# Designing a minibinder against an archaeal Roadblock/LAMTOR2 protein

The target is a Roadblock/LAMTOR2 domain-containing protein from Archaea.

Target sequence: MLQRMLAGLCRLDGVEHAMLLDESCQLIASVGQEGIFAPAEQATQMIHAAQETAHALGLGLVYEVWCEGESRMVVDAVASNRTVVLTGQGGRLARWRHALDRDRQILATTPRM

Starting binder: QYELTLKVENKEPLTHKELQEIFKDNLKAIVPLITAFINFVGPDKAPELVKLVKAVKAAEKKQ

All structures and outcomes here are computed rather than measured, with each swap's effect judged from a prediction of the interface.

## The binder's strand and second helix

Problem: What happens when the starting binder takes Glu3Trp in its strand and Ile30His in its second helix?

Solution: The modelled interaction gets weaker, so the start remains the running best. Trp3 keeps the backbone hydrogen bond to target Glu68 and adds packing against target Glu68 and Leu93. His30 rests on target Thr53 and Leu57, which Ile30 only grazes. These added contacts do not explain the loss.

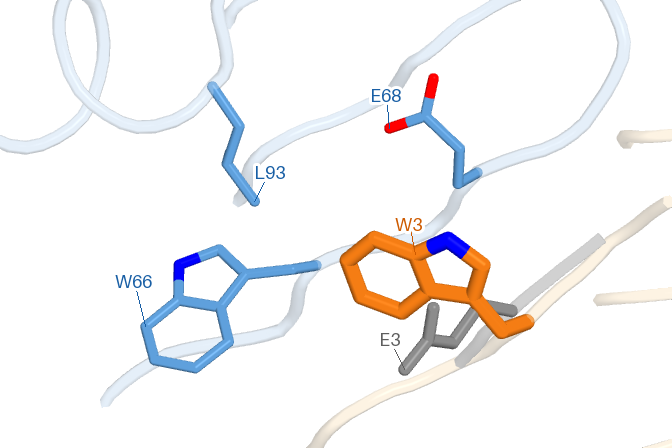
Glu3Trp, with the old side chain in gray, the new one in orange, and target Trp66, Glu68 and Leu93 in blue. Here and below, any dashes link polar atoms that lie close in one sampled model; the text goes by what most predictions agree on, which may be fewer bonds.

Problem: What do Leu33Pro and Phe40Leu, both in the second helix, do?

Solution: They are predicted to impair binding greatly. Pro33 still meets target Ala50 and Thr53 but lacks the backbone hydrogen bond to Thr53. Phe40 lies against target Cys67, Ser71, Arg72 and Met73; Leu40 keeps only Met73 and shifts toward target Gln42 and Ala43. Proline may distort the helix, and leucine may be a poor substitute for a broad ring.

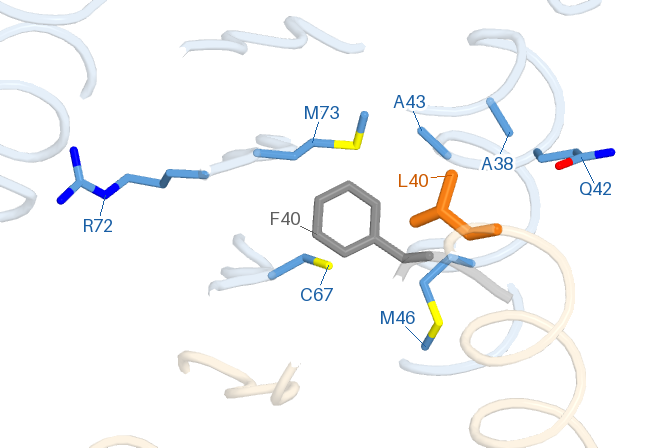
Phe40Leu with target Gln42, Ala43, Cys67, Arg72 and Met73.

Problem: How does a variant with Tyr2Asn and Glu9Lys, at opposite ends of the strand, fare?

Solution: Predicted binding is about the same, and neither swap is kept. Binder position 2 only brushes the target either way. Lys9 loses one hydrogen bond to target Leu61 but keeps their backbone pairing, along with packing on target Leu61 and Tyr63. Those contacts may matter more than charge.

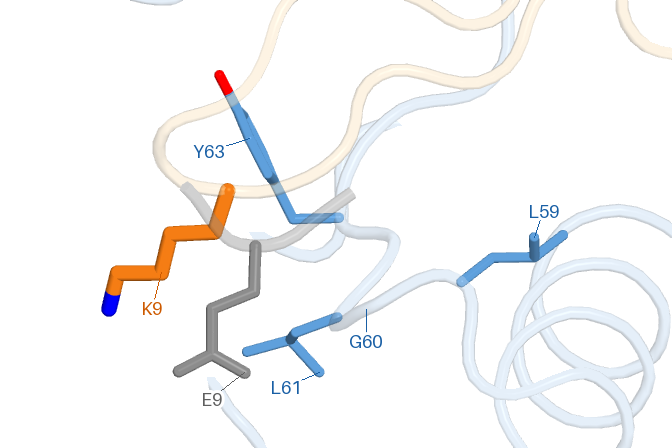
Glu9Lys with target Leu61 and Tyr63.

Problem: What if the second helix carries Ile30His and Phe40Met?

Solution: This variant weakens the modelled interaction. His30 again settles on target Thr53 and Leu57. Met40 reaches target Phe37, Met46 and Met73 but gives up Cys67, Ser71 and Arg72, hinting that a flexible hydrophobic chain cannot stand in for the ring.

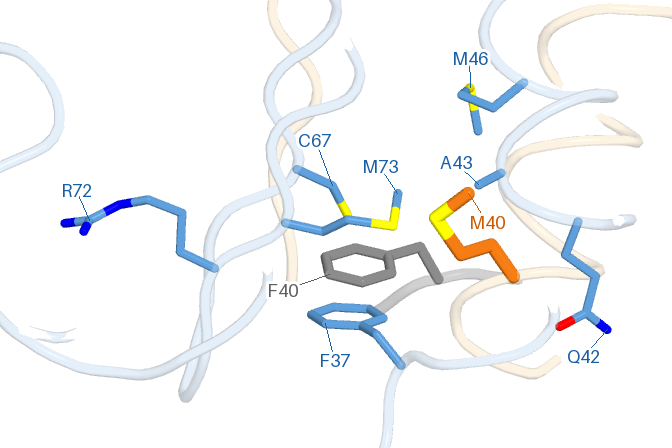
Phe40Met among target Phe37, Met46, Cys67, Arg72 and Met73.

Problem: What follows from Glu3Met in the strand and Lys45Arg in the loop after the second helix?

Solution: The modelled interaction gets much stronger, and both swaps enter the running best. Met3 retains the backbone bond to target Glu68, and Arg45 retains the salt bridge to target Glu70. Elsewhere, binder Leu4 picks up target Met46, and binder Phe23 replaces Ile22 against target Leu57. The swapped residues' own contacts leave the gain unexplained.

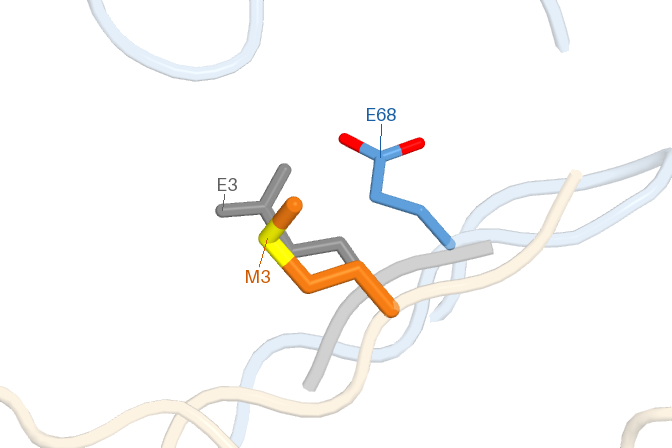
Glu3Met beside target Glu68.

Problem: How does this running best respond to Tyr2Lys and Phe40Leu?

Solution: Predicted binding is severely impaired. The binder can no longer be placed reliably, so there are no new contacts to read. Beforehand, Tyr2 hardly meets the target while Phe40 sits on target Cys67, Arg72 and Met73, making the lost Phe40 ring the likelier, though unproven, cause.

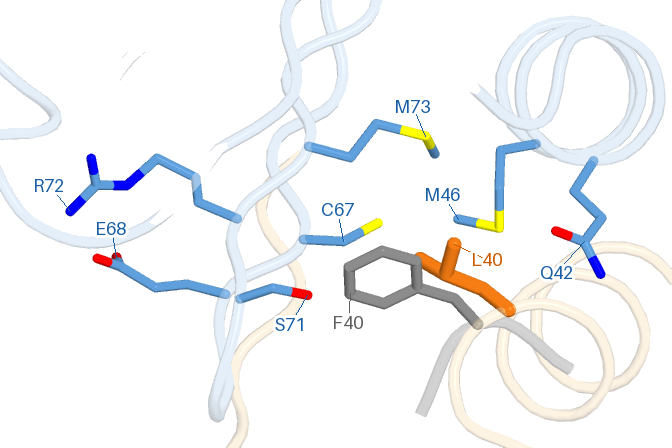
Phe40Leu with target Cys67, Arg72 and Met73.

## The strand and the target's Leu59 to Glu64 stretch

Problem: What comes of Lys7Arg in the strand with Leu33Ser in the second helix?

Solution: The modelled interaction becomes far weaker, with no dependable arrangement of the two chains. In the running best, Lys7 pairs with target Tyr63 and Glu64, and Leu33 covers target Ala50 and Thr53. Arginine preserves charge, whereas serine removes hydrophobic bulk, but either swap could contribute.

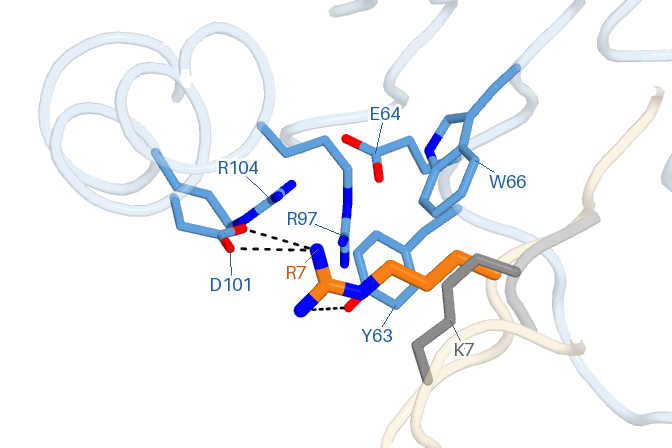
Lys7Arg with target Tyr63, Glu64 and Trp66.

Problem: What about Val8Thr at the strand's end and Pro43Lys in the loop after the second helix?

Solution: The pair is predicted to improve binding, and both are carried forward. Val8 packs against target Leu59 and Leu61; the similarly sized Thr8 stays on Leu59 and hydrogen-bonds to its backbone, plausibly a good use of a hydroxyl. Binder position 43 has no lasting contact before or after. Binder Lys7 also gains a salt bridge to target Glu64.

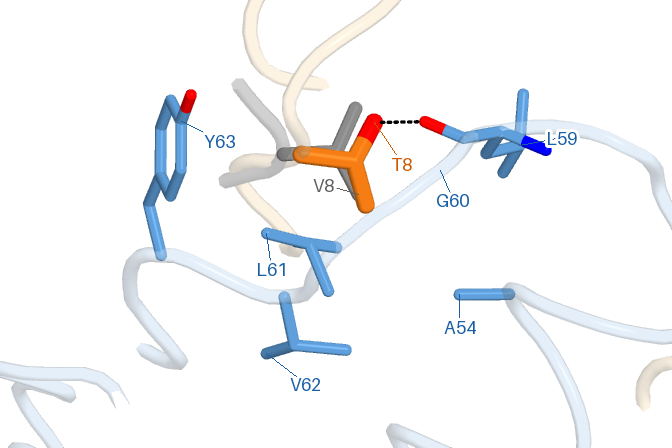
Val8Thr with target Leu59, Gly60, Leu61 and Val62.

Problem: How do the neighbouring swaps Thr8Asp and Glu9Val play out?

Solution: They weaken the modelled interaction sharply. Asp8 loses threonine's hold on target Leu59, and binder Asn10 lets go of that residue too. Val9 keeps target Tyr63 but forfeits the hydrogen bonds to target Leu61. The binder appears to peel away from this target loop.

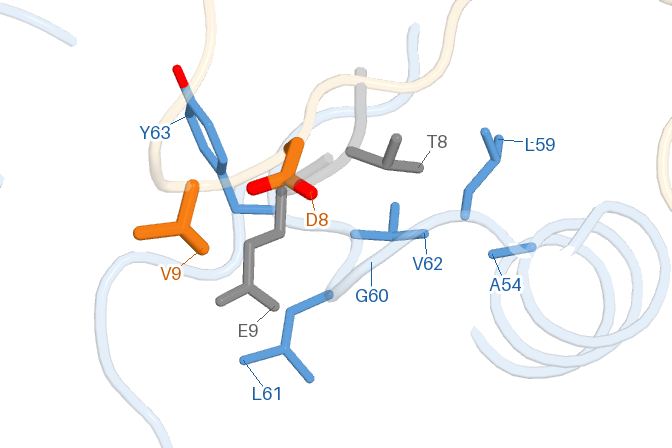
Thr8Asp and Glu9Val with target Leu59, Gly60, Leu61 and Tyr63.

Problem: What is the effect of Thr8Ile together with Phe40Ser?

Solution: A large loss of binding is predicted. Ile8 packs along target Leu59 through Val62 but has no hydroxyl to offer the Leu59 backbone. Little Ser40 only skims the patch that Phe40 covers. Both losses could matter, and this variant cannot separate them.

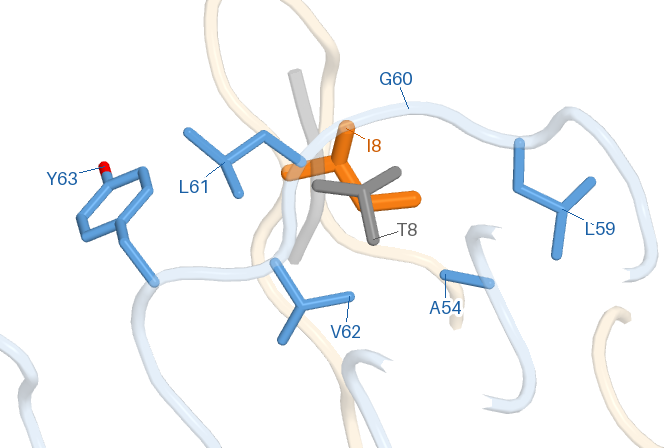
Thr8Ile alongside target Leu59, Gly60, Leu61 and Val62.

Problem: And Thr8Leu, paired with Ala36Leu in the second helix?

Solution: The modelled interaction gets weaker. Leu36 touches the same target residues as alanine, Gln45 and Met46, so its bulk finds no new partner. Leu8 contacts target Leu59 and Val62 without threonine's hydrogen bond, and binder Lys7 loses its salt bridge. Extra hydrophobic packing seems not to repay those polar contacts.

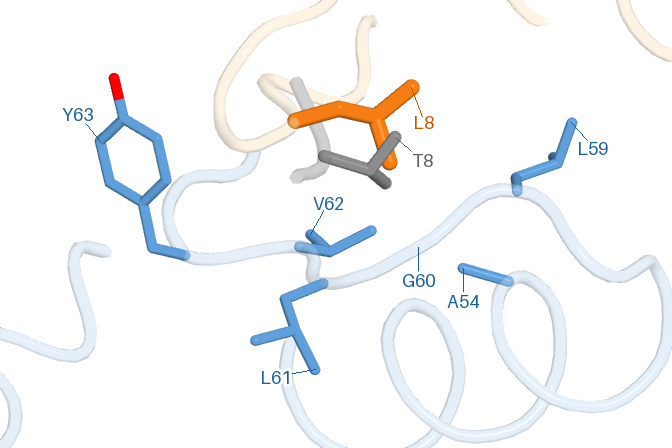
Thr8Leu near target Leu59 and Val62.

Problem: What happens with Lys7Ala in the strand and Arg45Asn in the loop?

Solution: This variant is predicted to impair binding heavily. Ala7 preserves the backbone pairing with target Tyr63 and Glu64 but cannot form the Glu64 salt bridge. Asn45 scarcely reaches target Glu70, ending that bridge as well. At least one of these charge pairs probably matters.

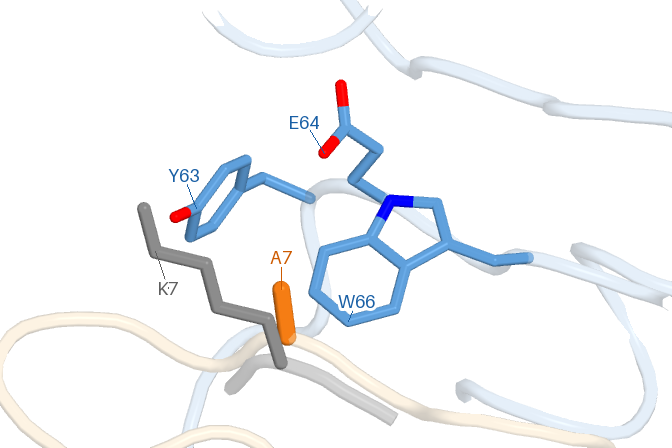
Lys7Ala opposite target Tyr63, Glu64 and Trp66.

## The helix contacts and the strand beside them

Problem: Where do Tyr2Asn and Phe40Gln take the design?

Solution: The modelled interaction ends up much weaker. Binder position 2 remains peripheral, while Gln40 holds only target Met73 out of the ring's former partners. Since Tyr2Asn also appears in an earlier neutral variant, suspicion falls on putting a polar amide in place of the ring.

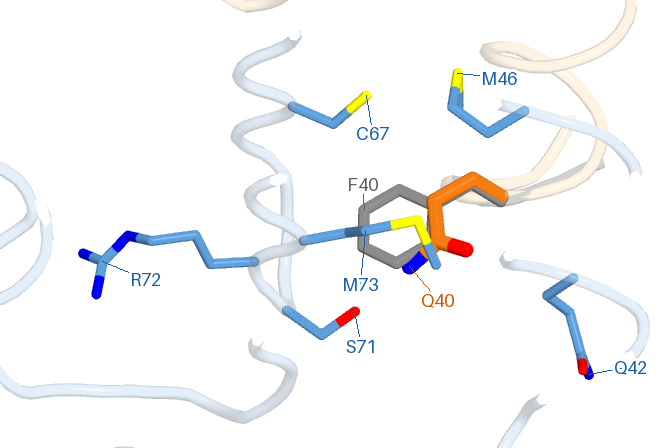
Phe40Gln with target Cys67, Ser71, Arg72 and Met73.

Problem: What results from Thr8Trp plus Phe23Ser in the first helix?

Solution: These swaps are predicted to impair binding. Trp8 spreads over target Ala54, Leu59 and Val62 but drops the hydrogen bond to Leu59. Ser23 still touches target Leu57, though with much less nonpolar surface than phenylalanine offers. Either change may be responsible.

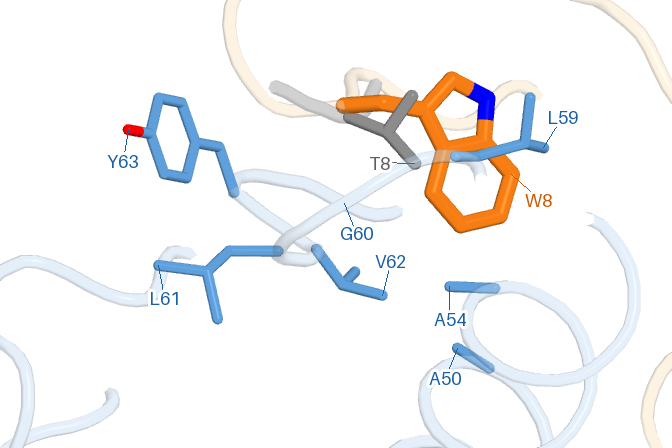
Thr8Trp with target Ala54, Leu59 and Val62.

Problem: How does the binder take Met3Asn with Ile30His?

Solution: Its modelled interaction is far weaker. Asn3 keeps the backbone bond to target Glu68, while His30 loses isoleucine's packing on target Thr53 and finds no steady replacement. Every His30 variant fares worse, but each has a second swap, and these small contact changes hardly account for so large a drop.

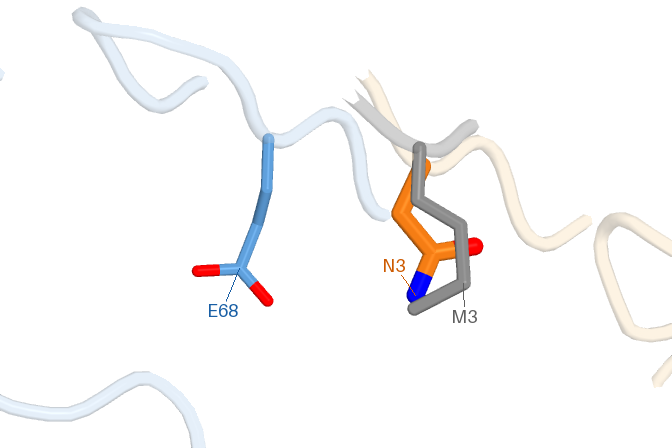
Met3Asn beside target Glu68.

## The loops and the target's Tyr63 to Glu70 edge

Problem: What if Lys43Pro and Arg45Lys return the binder's loop to its starting sequence?

Solution: The modelled interaction is essentially unchanged, and the running best stays. Position 43 still has no steady partner, and Lys45 keeps the salt bridge to target Glu70. This suggests that Glu3Met and Val8Thr, both still present, supply most of the earlier gains.

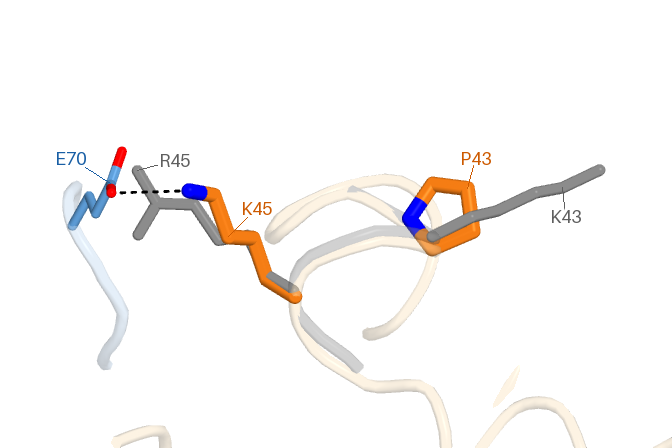
Lys43Pro and Arg45Lys with target Glu70.

Problem: What do Met3His and Glu9Ile do at the two ends of the strand?

Solution: They are predicted to impair binding severely. His3 keeps its backbone bond to target Glu68 and adds packing there. Ile9 remains paired with target Leu61 but loses glutamate's additional hydrogen bond and its contact with target Gly60. Binder Leu4 leaves target Val65 and Cys67, and binder Lys7 loses its salt bridge, so the whole strand may sit less well.

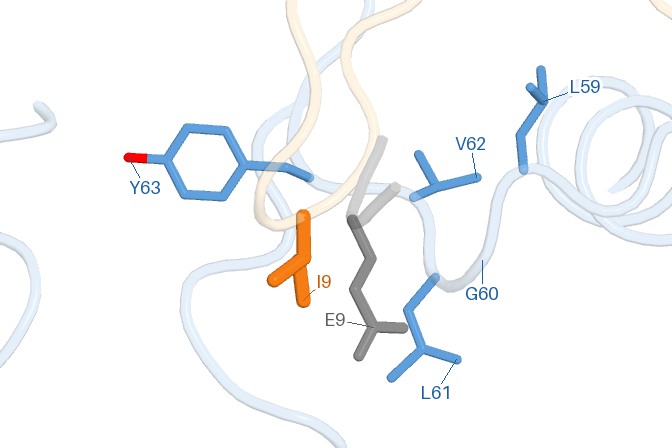
Glu9Ile with target Gly60, Leu61 and Tyr63.

Problem: How does a variant bearing Thr8Lys and Phe40His compare?

Solution: The modelled interaction gets much weaker, and the binder's position is too uncertain to assign contacts. The swaps remove both the hydroxyl near target Leu59 and the phenyl ring on target Cys67 and Met73. Histidine is aromatic but smaller and more polar, which may suit that patch poorly.

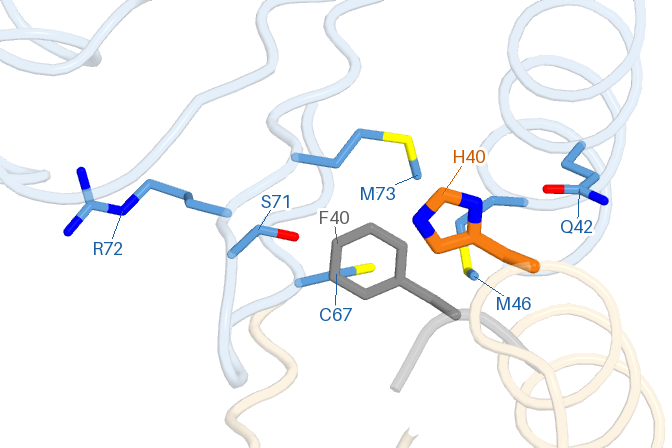
Phe40His with target Cys67, Ser71, Arg72 and Met73.

Problem: What happens when the strand carries Met3Arg and Lys7Asn?

Solution: Predicted binding falls steeply. Both positions keep their backbone pairing. Asn7 adds packing on target Trp66 but trades the salt bridge to target Glu64 for a hydrogen bond, and binder Thr8 detaches from target Leu59. Backbone pairing alone is apparently not enough.

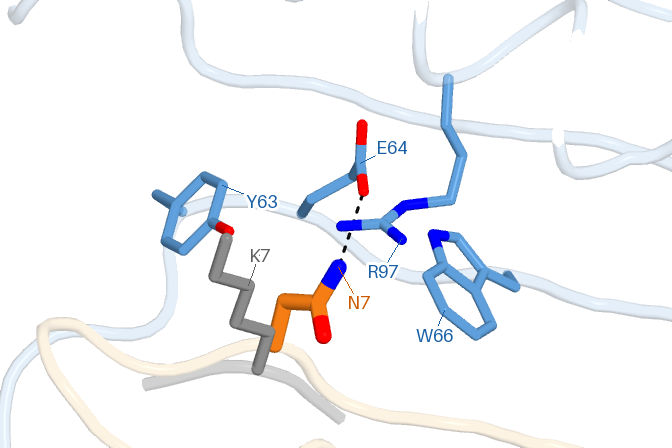
Lys7Asn opposite target Tyr63, Glu64 and Trp66.

## The whole interface

The best design overall carries Glu3Met, Val8Thr, Pro43Lys and Lys45Arg. Its interface is confidently modelled, and its predicted interaction is much stronger than that of the start.

Final binder: QYMLTLKTENKEPLTHKELQEIFKDNLKAIVPLITAFINFVGKDRAPELVKLVKAVKAAEKKQ

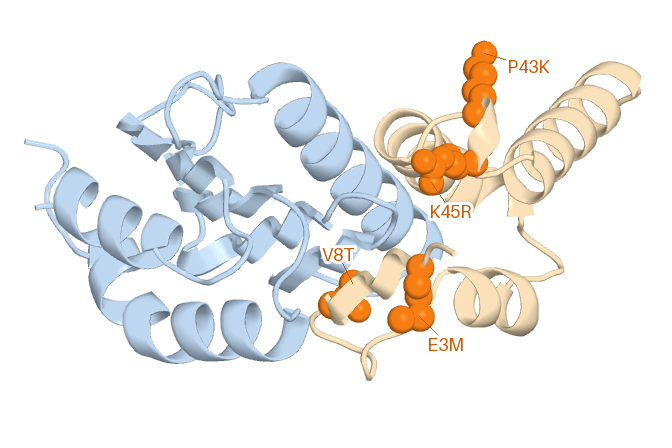
The final complex, with the target in pale blue, the binder in pale orange and the side chains that differ from the start as orange spheres.

The predictions favor a binder strand whose positions 3, 5 and 7 pair with the target's backbone from Tyr63 to Glu68. Because the swaps come in pairs, individual side-chain preferences are inferences. Methionine is favored at binder position 3, for reasons the contacts do not reveal, and lysine at 7, opposite target Glu64. Position 8 does best with threonine, small and able to hydrogen-bond to the backbone of target Leu59. Position 9 accepts long, polar glutamate or lysine against target Leu61 and Tyr63.

On the binder's second helix, the predictions favor nonpolar Ile30 and Leu33 against target Thr53, and the ring of Phe40 across target Cys67, Ser71, Arg72 and Met73. Binder position 45 suits either lysine or arginine facing target Glu70, while positions 2 and 43 appear to contribute little.

The predictions disfavor variants that replace binder Phe40, put proline or serine at 33 or histidine at 30, bring bulky or charged side chains to 8 or beta-branched ones to 9, or strip the positive charges from 7 and 45. Added packing is not expected to help binding when it comes at the cost of the strand's hydrogen bonds and salt bridge.